# Substitutions in a minibinder against a Dysgonomonas nuclear transport factor 2 family protein

The target was a nuclear transport factor 2 family protein from unclassified Dysgonomonas.

Target sequence: MNTTIKNTIEQLENQLLDAMLHADVETLDKLIHPDLLFNSAMGQTVTKEIDLQSYSSGLMKVHNISATNQQINIIGDTAVVAVTIDMNGEYGVQPISGKVRFLRVWKQFNNNWQIIAGSSVMI

Starting binder sequence: SEEEEREELIELIREDLAYIMLVDKAYGFKILDLLEKAKKSPKEALERAHRKAAAIVREMKRLAKQN

Folding the sequences together gives this model.
């Protein structure tokens, strides 16, 4: 039933944000598929390694993160999430803040879901 | 002095780098690499790195206003 799957995806999205908030690289590693392709806001490819590196380096520190305007479509073993993320933090000693609109694609593998694709735009 | 000018350029690039890293991590790591190489080079390399980082931030902010 799509409602149960949507609840699962909502929980996974919350786990993702919590992992970013705490720089929980182990959880991020579990949620992101090794073959992830992600289009950045300026048209670059972000792979899993690049994404995790910002957290594992200790330079990216998230102080606040929240999601709004979340939409989830379940399409078989695929879930498409459109969401606005507002975050505040630091890179190194420099304060940063921003609002980004994400599109994320989750795929189910043996009862587990992983992010396989995405893109972002600044707003 | 030239050393003061170099430090000013480095700090300006670091400010832009932080914003770039938030918006686009792939570009962020490219700019980080450029900065680290430019720190080992004549001041002109830092000036070029500064102009590039500033141009990227300007474009990112322009796109954000459109969206």
């Amino acid at each position: 039933m799509n409602t149960t799957i949507k609840n699962t995806i909502e929980q996974l999205e919350n786990q993702l944000l919590d992992a970013m908030l705490h720089a929980d690289v182990e959880t991020l590693d579990k949620l992101i598929h090794p073959d992830l392709l992600f289009n950045s806001a300026m048209g670059q490819t972000v792979t899993k390694e690049i994404d995790l590196q910002s957290y594992s380096s200790g330079l990216m520190k998230v102080h606040n993160i929240s999601a709004t305007n979340q939409q989830i479509n379940i399409i078989g073993d695929t879930a498409v999430v459109a969401v606005t993320i507002d975050m505040n933090g630091e890179y190194g000693v420099q304060p940063i803040s921003g609002k980004v609109r994400f599109l994320r694609v989750w795929k189910q593998f043996n009862n587990n879901w992983q992010i396989i694709a995405g893109s972002s735009v600044m707003i | 002095s030239e050393e003061e000018e170099r430090e000013e350029l480095i700090e300006l690039i670091r400010e832009d780098l932080a914003y770039i890293m938030l918006v686009d991590k792939a570009y962020g790591f490219k700019i980080l690499d450029l900065l680290e190489k430019a720190k080992k080079s004549p001041k002109e390399a830092l000036e070029r790195a500064h102009r590039k980082a500033a141009a990227i931030v300007r474009e990112m902010k322009r796109l954000a206003k459109q969206n």

All structures and changes in binding described here were computed, not measured.

## Trial 1: leucine 17 to phenylalanine, tyrosine 27 to phenylalanine

These binder substitutions were inferior by the score to the starting sequence, which remained the working design. Leu17 in helix 1 had made no consistent contact, while Tyr27 in helix 2 had rested against target Met42 and Gln44. The variant could not be placed reliably, leaving the cause unresolved.

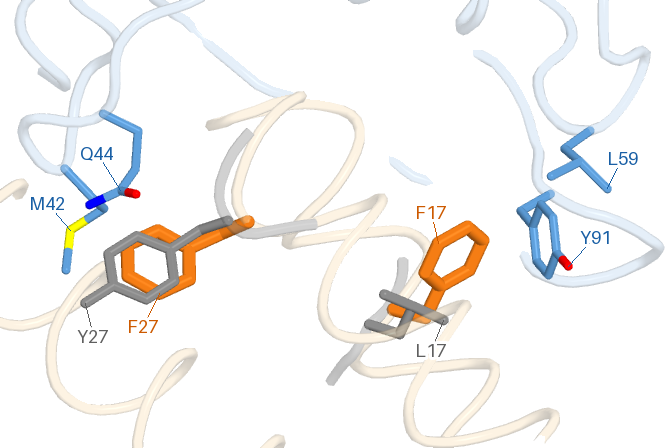
Phe17 and Phe27 with target Met42, Gln44, Leu59 and Tyr91 (old side chains gray, new orange, target blue). These views use one predicted model apiece and draw its polar contacts as dashes; the discussion ignores those that don't recur across predictions.

## Trial 2: glutamate 11 to methionine, glutamate 59 to methionine

Predicted binding was essentially unchanged, and neither substitution was kept. Met11 in helix 1 lost glutamate's hydrogen bond to target Gln94, suggesting that this bond was dispensable. In helix 3, Met59 lay against target Met42 as glutamate had.

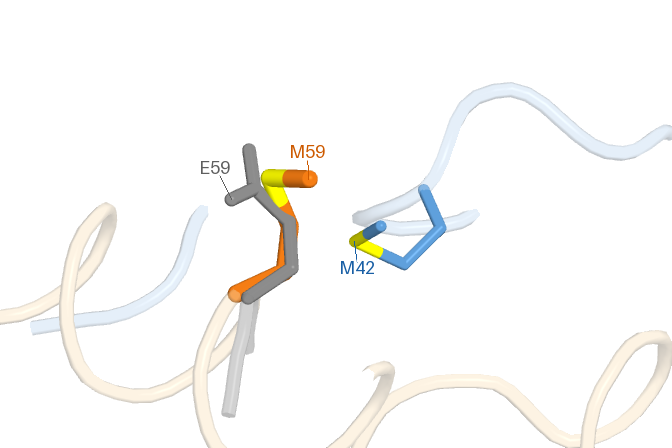
Glutamate 59 to methionine, with target Met42.

## Trial 3: methionine 21 to tryptophan, tyrosine 27 to asparagine

The pair was predicted to destabilize the complex greatly. Met21 in helix 1 had contacted target Tyr91. Tryptophan may have been too bulky there, or asparagine too small to cover target Met42, but no dependable binding mode emerged.

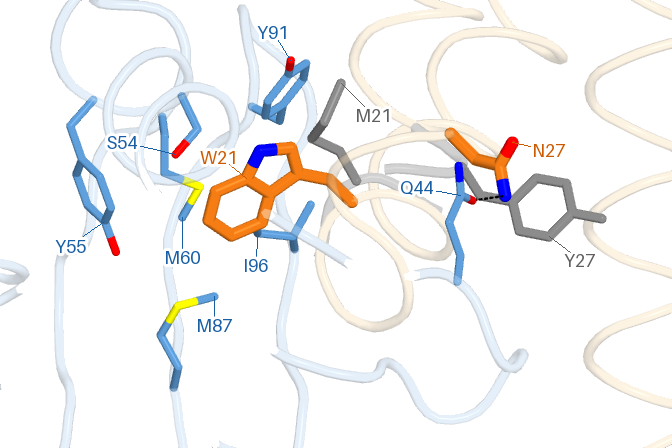
Trp21 and Asn27 with target residues including Gln44, Tyr55 and Tyr91.

## Trial 4: valine 23 to tyrosine, lysine 43 to leucine

Far superior by the score, this variant became the working design. At the end of helix 1, Val23 had contacted only target Met122. Tyr23 also reached target Val100 and formed a backbone-to-backbone hydrogen bond with target Ala41, while binder Leu17 gained contact with target Tyr91. Position 43 in helix 3 made no lasting contact in either form. A ring covering more hydrophobic surface was therefore the likelier explanation, although it was not tested alone.

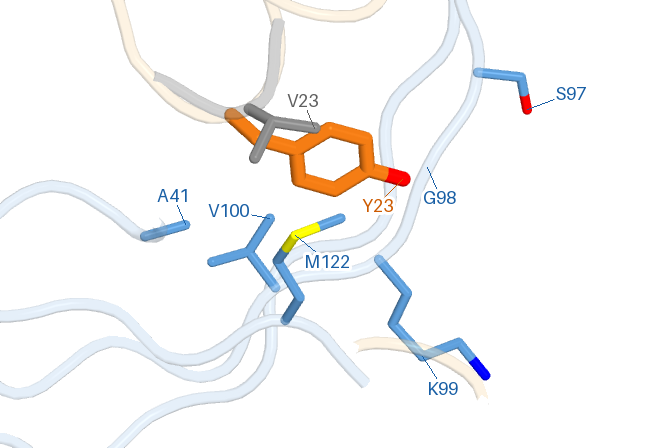
Valine 23 to tyrosine, with target Ala41, Val100 and Met122.

## Trial 5: tyrosine 23 to asparagine, glutamate 59 to aspartate

These substitutions were predicted to destabilize the complex. Asn23 retained target Met122 but lost Val100 and the Ala41 bond, and Asp59 only grazed target Met42. Both shorter side chains probably buried less nonpolar surface.

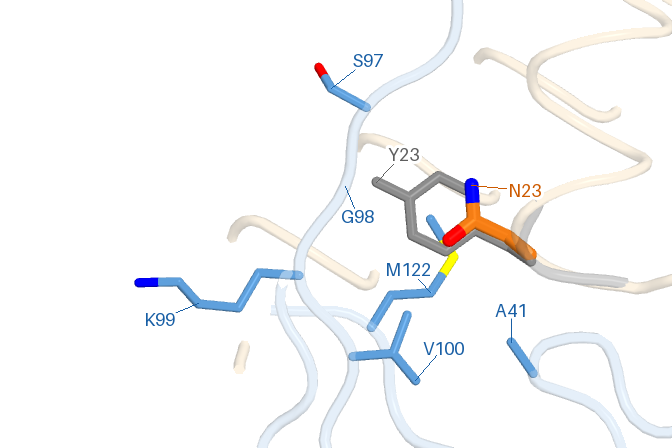
Tyrosine 23 to asparagine, with target Ala41, Val100 and Met122.

## Trial 6: methionine 21 to tryptophan, tyrosine 23 to methionine

The result was far inferior by the score. Trp21 left target Tyr91 for Ser54, Tyr55, Leu59 and Met60, hydrogen-bonding to the Ser54 backbone. Met23 contacted target Gly98, Val100 and Met122 but lacked the Ala41 bond. Binder Glu11 and Ala18 lost target Gln94, and binder Asp24 lost target Gln44, suggesting that the new contacts came with an unfavorable shift.

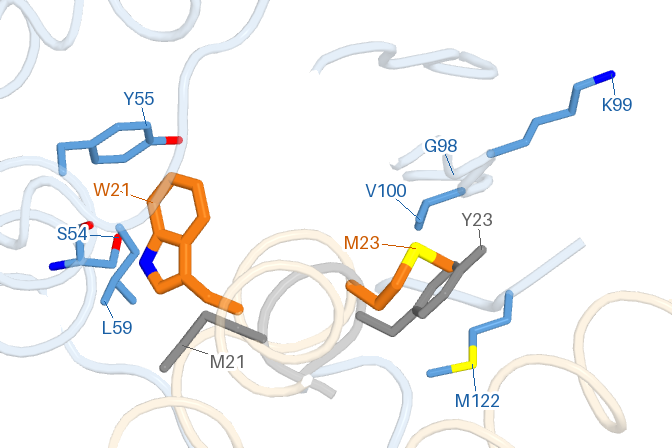
Trp21 and Met23 with target Ser54, Tyr55, Val100 and Met122.

## Trial 7: glutamate 15 to threonine, leucine 32 to glutamate

The score hardly moved, and the working design stood. Thr15 in helix 1 hydrogen-bonded to target Gln94, which glutamate had simply touched. Glu32 in helix 2 bonded to target Tyr91, which leucine had only brushed. Such bonds may merely replace those made with water.

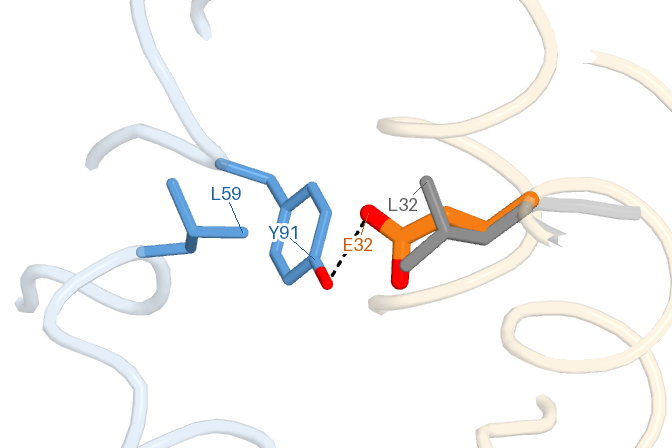
Leucine 32 to glutamate, with target Leu59 and Tyr91.

## Trial 8: arginine 14 to valine, leucine 32 to phenylalanine

This variant was inferior by the score. Val14 in helix 1 remained marginal to target Gln94, and Phe32 only skimmed target Leu59 and Tyr91. Binder Ala18 gained target Tyr91, while binder Glu11 lost its Gln94 bond. These small differences did not clearly explain the outcome.

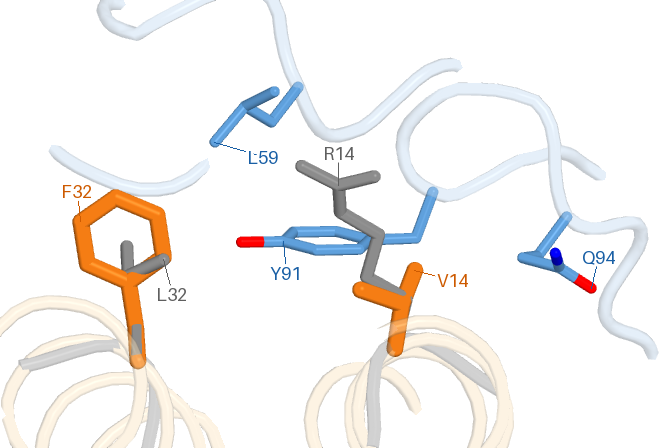
Val14 and Phe32 with target Leu59, Tyr91 and Gln94.

## Trial 9: leucine 17 to phenylalanine, isoleucine 56 to valine

Destabilization of the complex was predicted. Leu17 had sat against target Tyr91, whereas Phe17 made only glancing contact with it and target Leu59. Position 56 in helix 3 stayed marginal to target Met42. As in trial 1, the rigid ring at 17 may have fitted poorly.

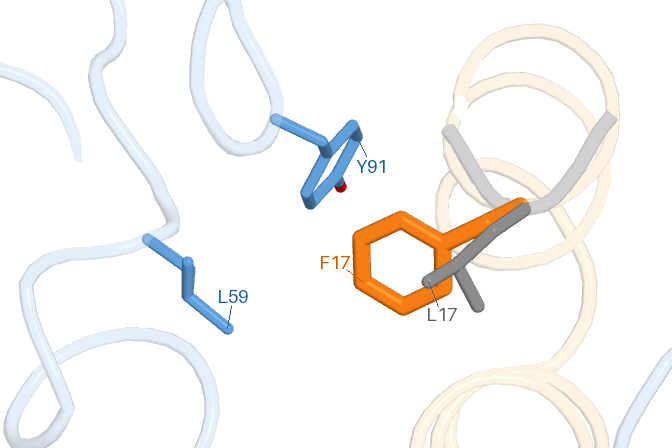
Leucine 17 to phenylalanine, with target Leu59 and Tyr91.

## Trial 10: isoleucine 56 to leucine, leucine 63 to valine

The pair was predicted to stabilize the complex, and both substitutions entered the working design. Leu56 gave up isoleucine's faint contact with target Met42. Further along helix 3, Val63 settled against Met42, where leucine had only grazed target Ala41, Met42 and Met122. Binder Tyr27 gained a hydrogen bond to target Gln44, although binder Asp24 no longer lay against Met42. The smaller valine may have seated the helix better, but the two effects were not separated.

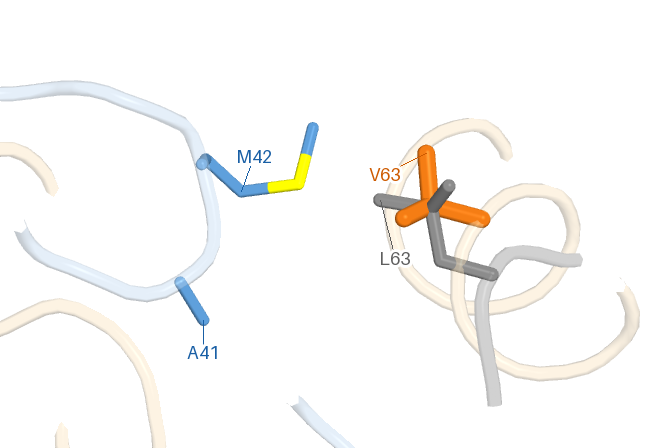
Leucine 63 to valine, with target Ala41 and Met42.

## Trial 11: glutamate 11 to asparagine, tyrosine 27 to leucine

No appreciable change was predicted, and the variant was set aside. Asn11 lost the bond to target Gln94. Leu27 could not hydrogen-bond to target Gln44 but still covered it and Met42, and binder Asp24 regained its Met42 packing. Position 27 evidently did not require a ring.

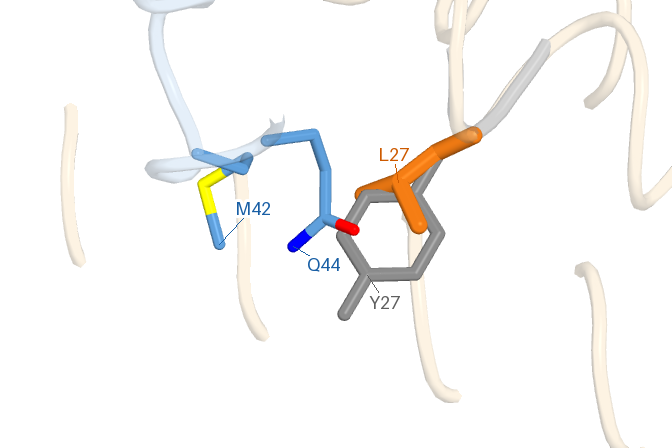
Tyrosine 27 to leucine, with target Met42 and Gln44.

## Trial 12: leucine 22 to isoleucine, methionine 60 to serine

A large destabilization was predicted, and the binder's placement became uncertain. Leu22 in helix 1 had nestled against target Met87, Ile96 and Ser97, and Met60 in helix 3 against target Met42 and Met122. Either isoleucine's different branching or the loss of methionine's bulk could have been responsible.

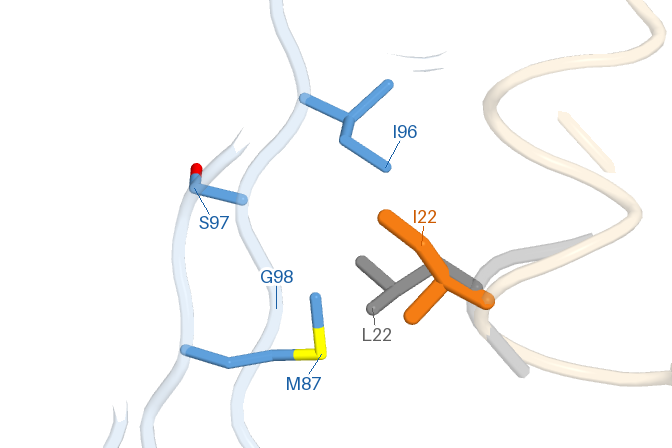
Leucine 22 to isoleucine, with target Met87, Ile96, Ser97 and Gly98.

## Trial 13: leucine 17 to phenylalanine, leucine 22 to serine

By the score this pair was far inferior, and no trustworthy complex was obtained. Small, polar serine would leave target Met87 and Ile96 uncovered, possibly compounding a poor fit of Phe17 at target Tyr91.

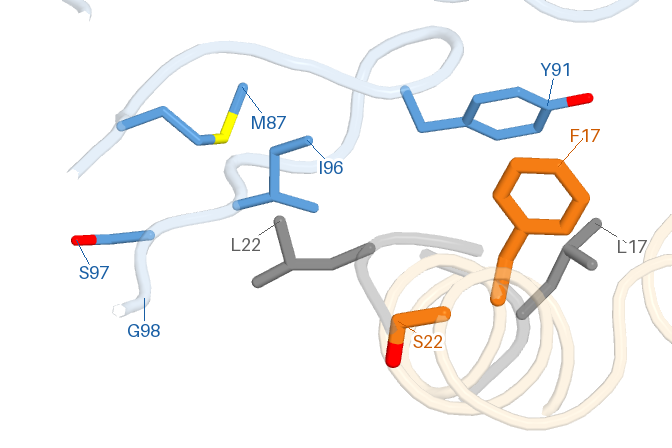
Phe17 and Ser22, laid onto the earlier design's pose, with target Met87, Tyr91 and Ile96.

## Trial 14: leucine 22 to threonine, phenylalanine 29 to asparagine

These substitutions were predicted to destabilize the complex severely. Phe29 in helix 2 had lain on target Ile50, Gln53 and Ser54, so two hydrophobic contact residues became polar together. Without a reliable model, their effects could not be distinguished.

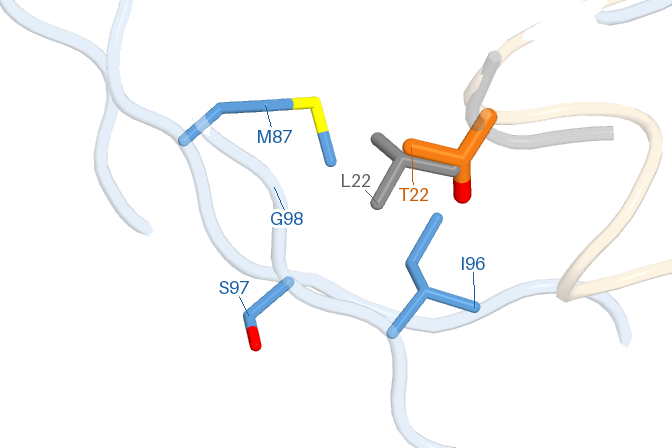
Leucine 22 to threonine, with target Met87, Ile96 and Ser97.

## Trial 15: tyrosine 23 to lysine, glutamate 59 to glutamine

The variant proved far inferior by the score. Lys23 bonded to the backbones of target Lys99 and Ile123 but lost Ala41 and Val100, while Gln59 kept target Met42. Binder Tyr19, Leu22 and Asp24 lost target Met122, Ile96 and Gln44, respectively. A charge on this hydrophobic patch plausibly disturbed the surrounding packing.

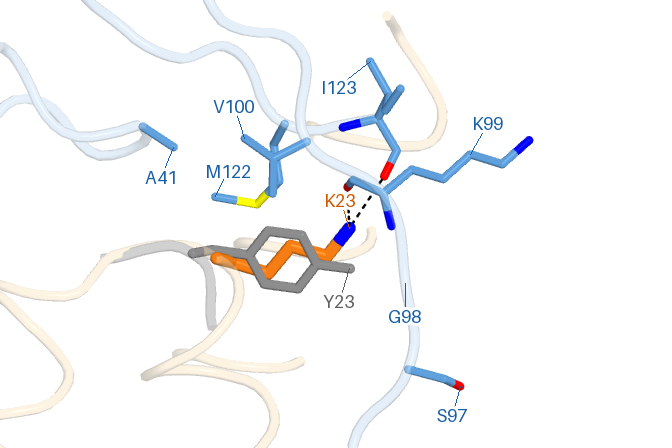
Tyrosine 23 to lysine, with target Lys99, Val100, Met122 and Ile123.

## Trial 16: leucine 22 to asparagine, tyrosine 27 to histidine

The complex was predicted to be much less stable, and its geometry was uncertain. Asparagine resembles leucine in shape, but its amide probably suited target Met87 and Ile96 poorly. Histidine may also have covered target Met42 less well than tyrosine.

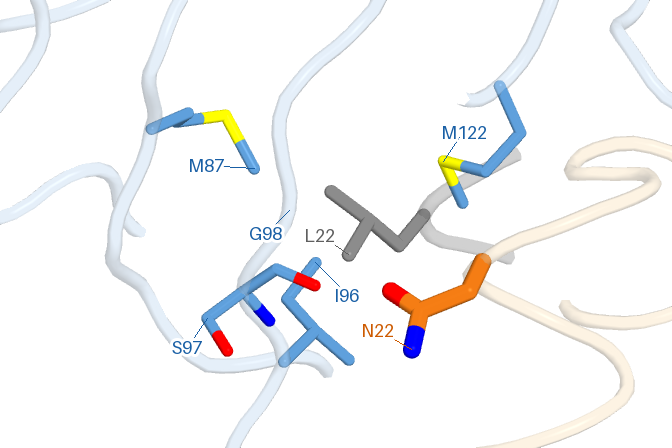
Leucine 22 to asparagine, with target Met87, Ile96 and Met122.

## Trial 17: glutamate 11 to threonine, leucine 22 to asparagine

This pair was far inferior by the score and yielded no credible binding mode. Because Glu11's bond to target Gln94 had seemed dispensable in trials 2 and 11, the loss of Leu22's hydrophobic packing was the likelier cause.

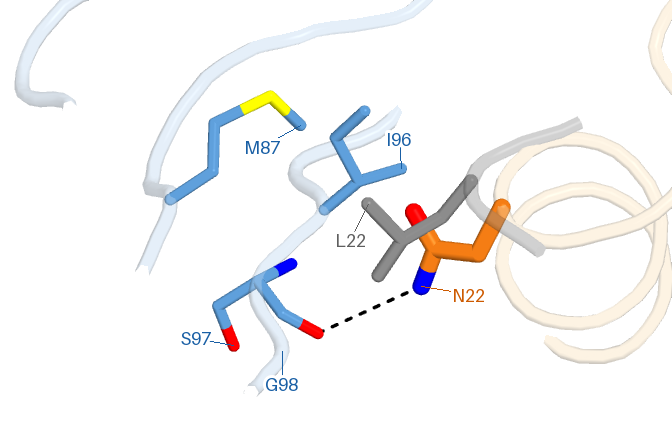
Leucine 22 to asparagine, with target Met87, Ile96 and Ser97.

## Trial 18: arginine 14 to glutamate, phenylalanine 29 to histidine

The variant was roughly level with the working design and was not adopted. Glu14 loosened arginine's contact with target Gln94. His29 gave up phenylalanine's packing against target Ile50 and Ser54 but hydrogen-bonded to Gln53 and the Ile50 backbone, perhaps an even exchange on this partly polar helix.

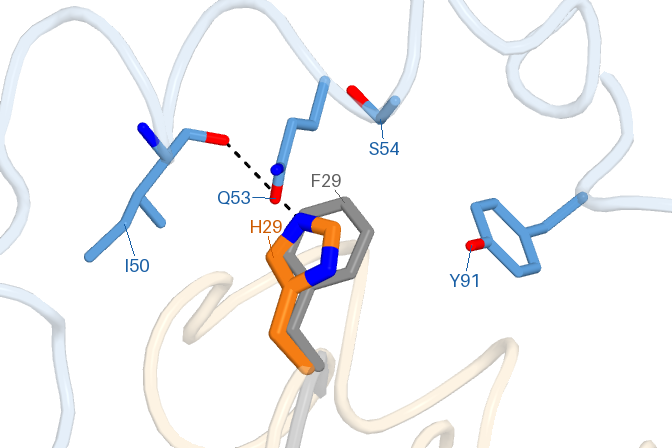
Phenylalanine 29 to histidine, with target Ile50, Gln53 and Ser54.

## Trial 19: tyrosine 23 to phenylalanine, lysine 25 to arginine

Although conservative, these substitutions were inferior by the score. Phe23 preserved tyrosine's contacts and added target Gly98. In helix 2, Arg25 kept lysine's salt bridge to target Asp51 and hydrogen bond to target Ser54. Only binder Arg14's contact with target Gln94 was lost, so the contacts offered little explanation.

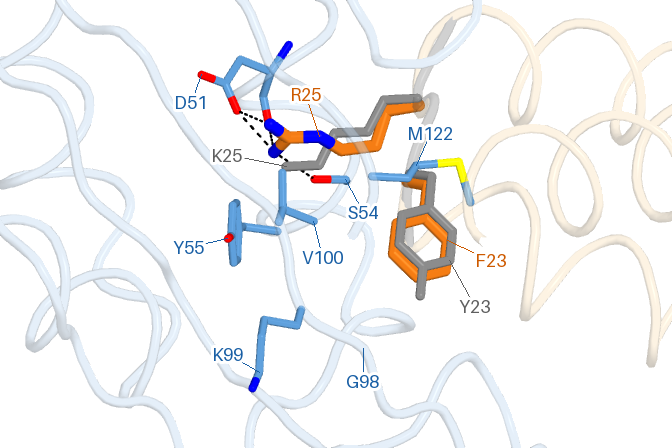
Phe23 and Arg25 with target Asp51, Ser54, Val100 and Met122.

## Final design

The best design, from trial 10, carried Tyr23, Leu43, Leu56 and Val63. It was far superior to the start by the score, and its interface was confidently predicted.

Final binder sequence: SEEEEREELIELIREDLAYIMLYDKAYGFKILDLLEKAKKSPLEALERAHRKAAALVREMKRVAKQN

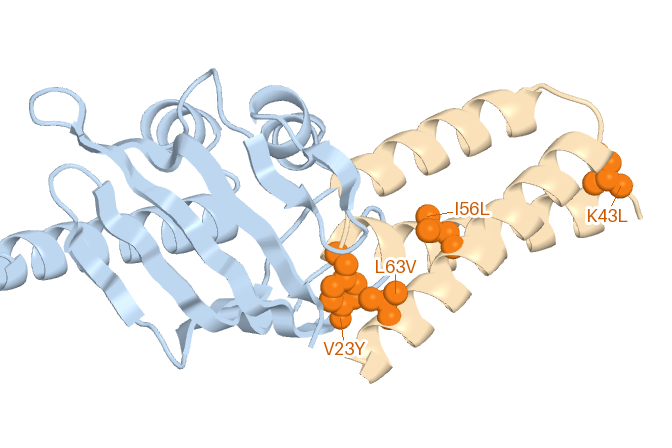
The final complex, with the target pale blue, the binder pale orange and substituted side chains as orange spheres.

## What the predictions favored

The predictions favored a hydrophobic center, with binder Leu22 against target Met87 and Ile96, and binder Tyr23 across target Val100 and Met122. Every variant replacing either of these was inferior, although each carried a second substitution. Binder Leu17 and Met21 suited target Tyr91, while binder Met60, Val63 and tyrosine or leucine at 27 covered target Met42.

The favored designs also retained binder Asp24, hydrogen-bonded to target Ser40 and the Met42 backbone, and binder Lys25, paired with target Asp51. Position 29 accepted phenylalanine or histidine, and contacts with target Gln94 appeared to matter little.

The predictions argued against polar or differently branched side chains at binder position 22, small or charged ones at 23, and bulky rings at 17 and 21. Additional hydrogen bonds did not in themselves improve predicted binding.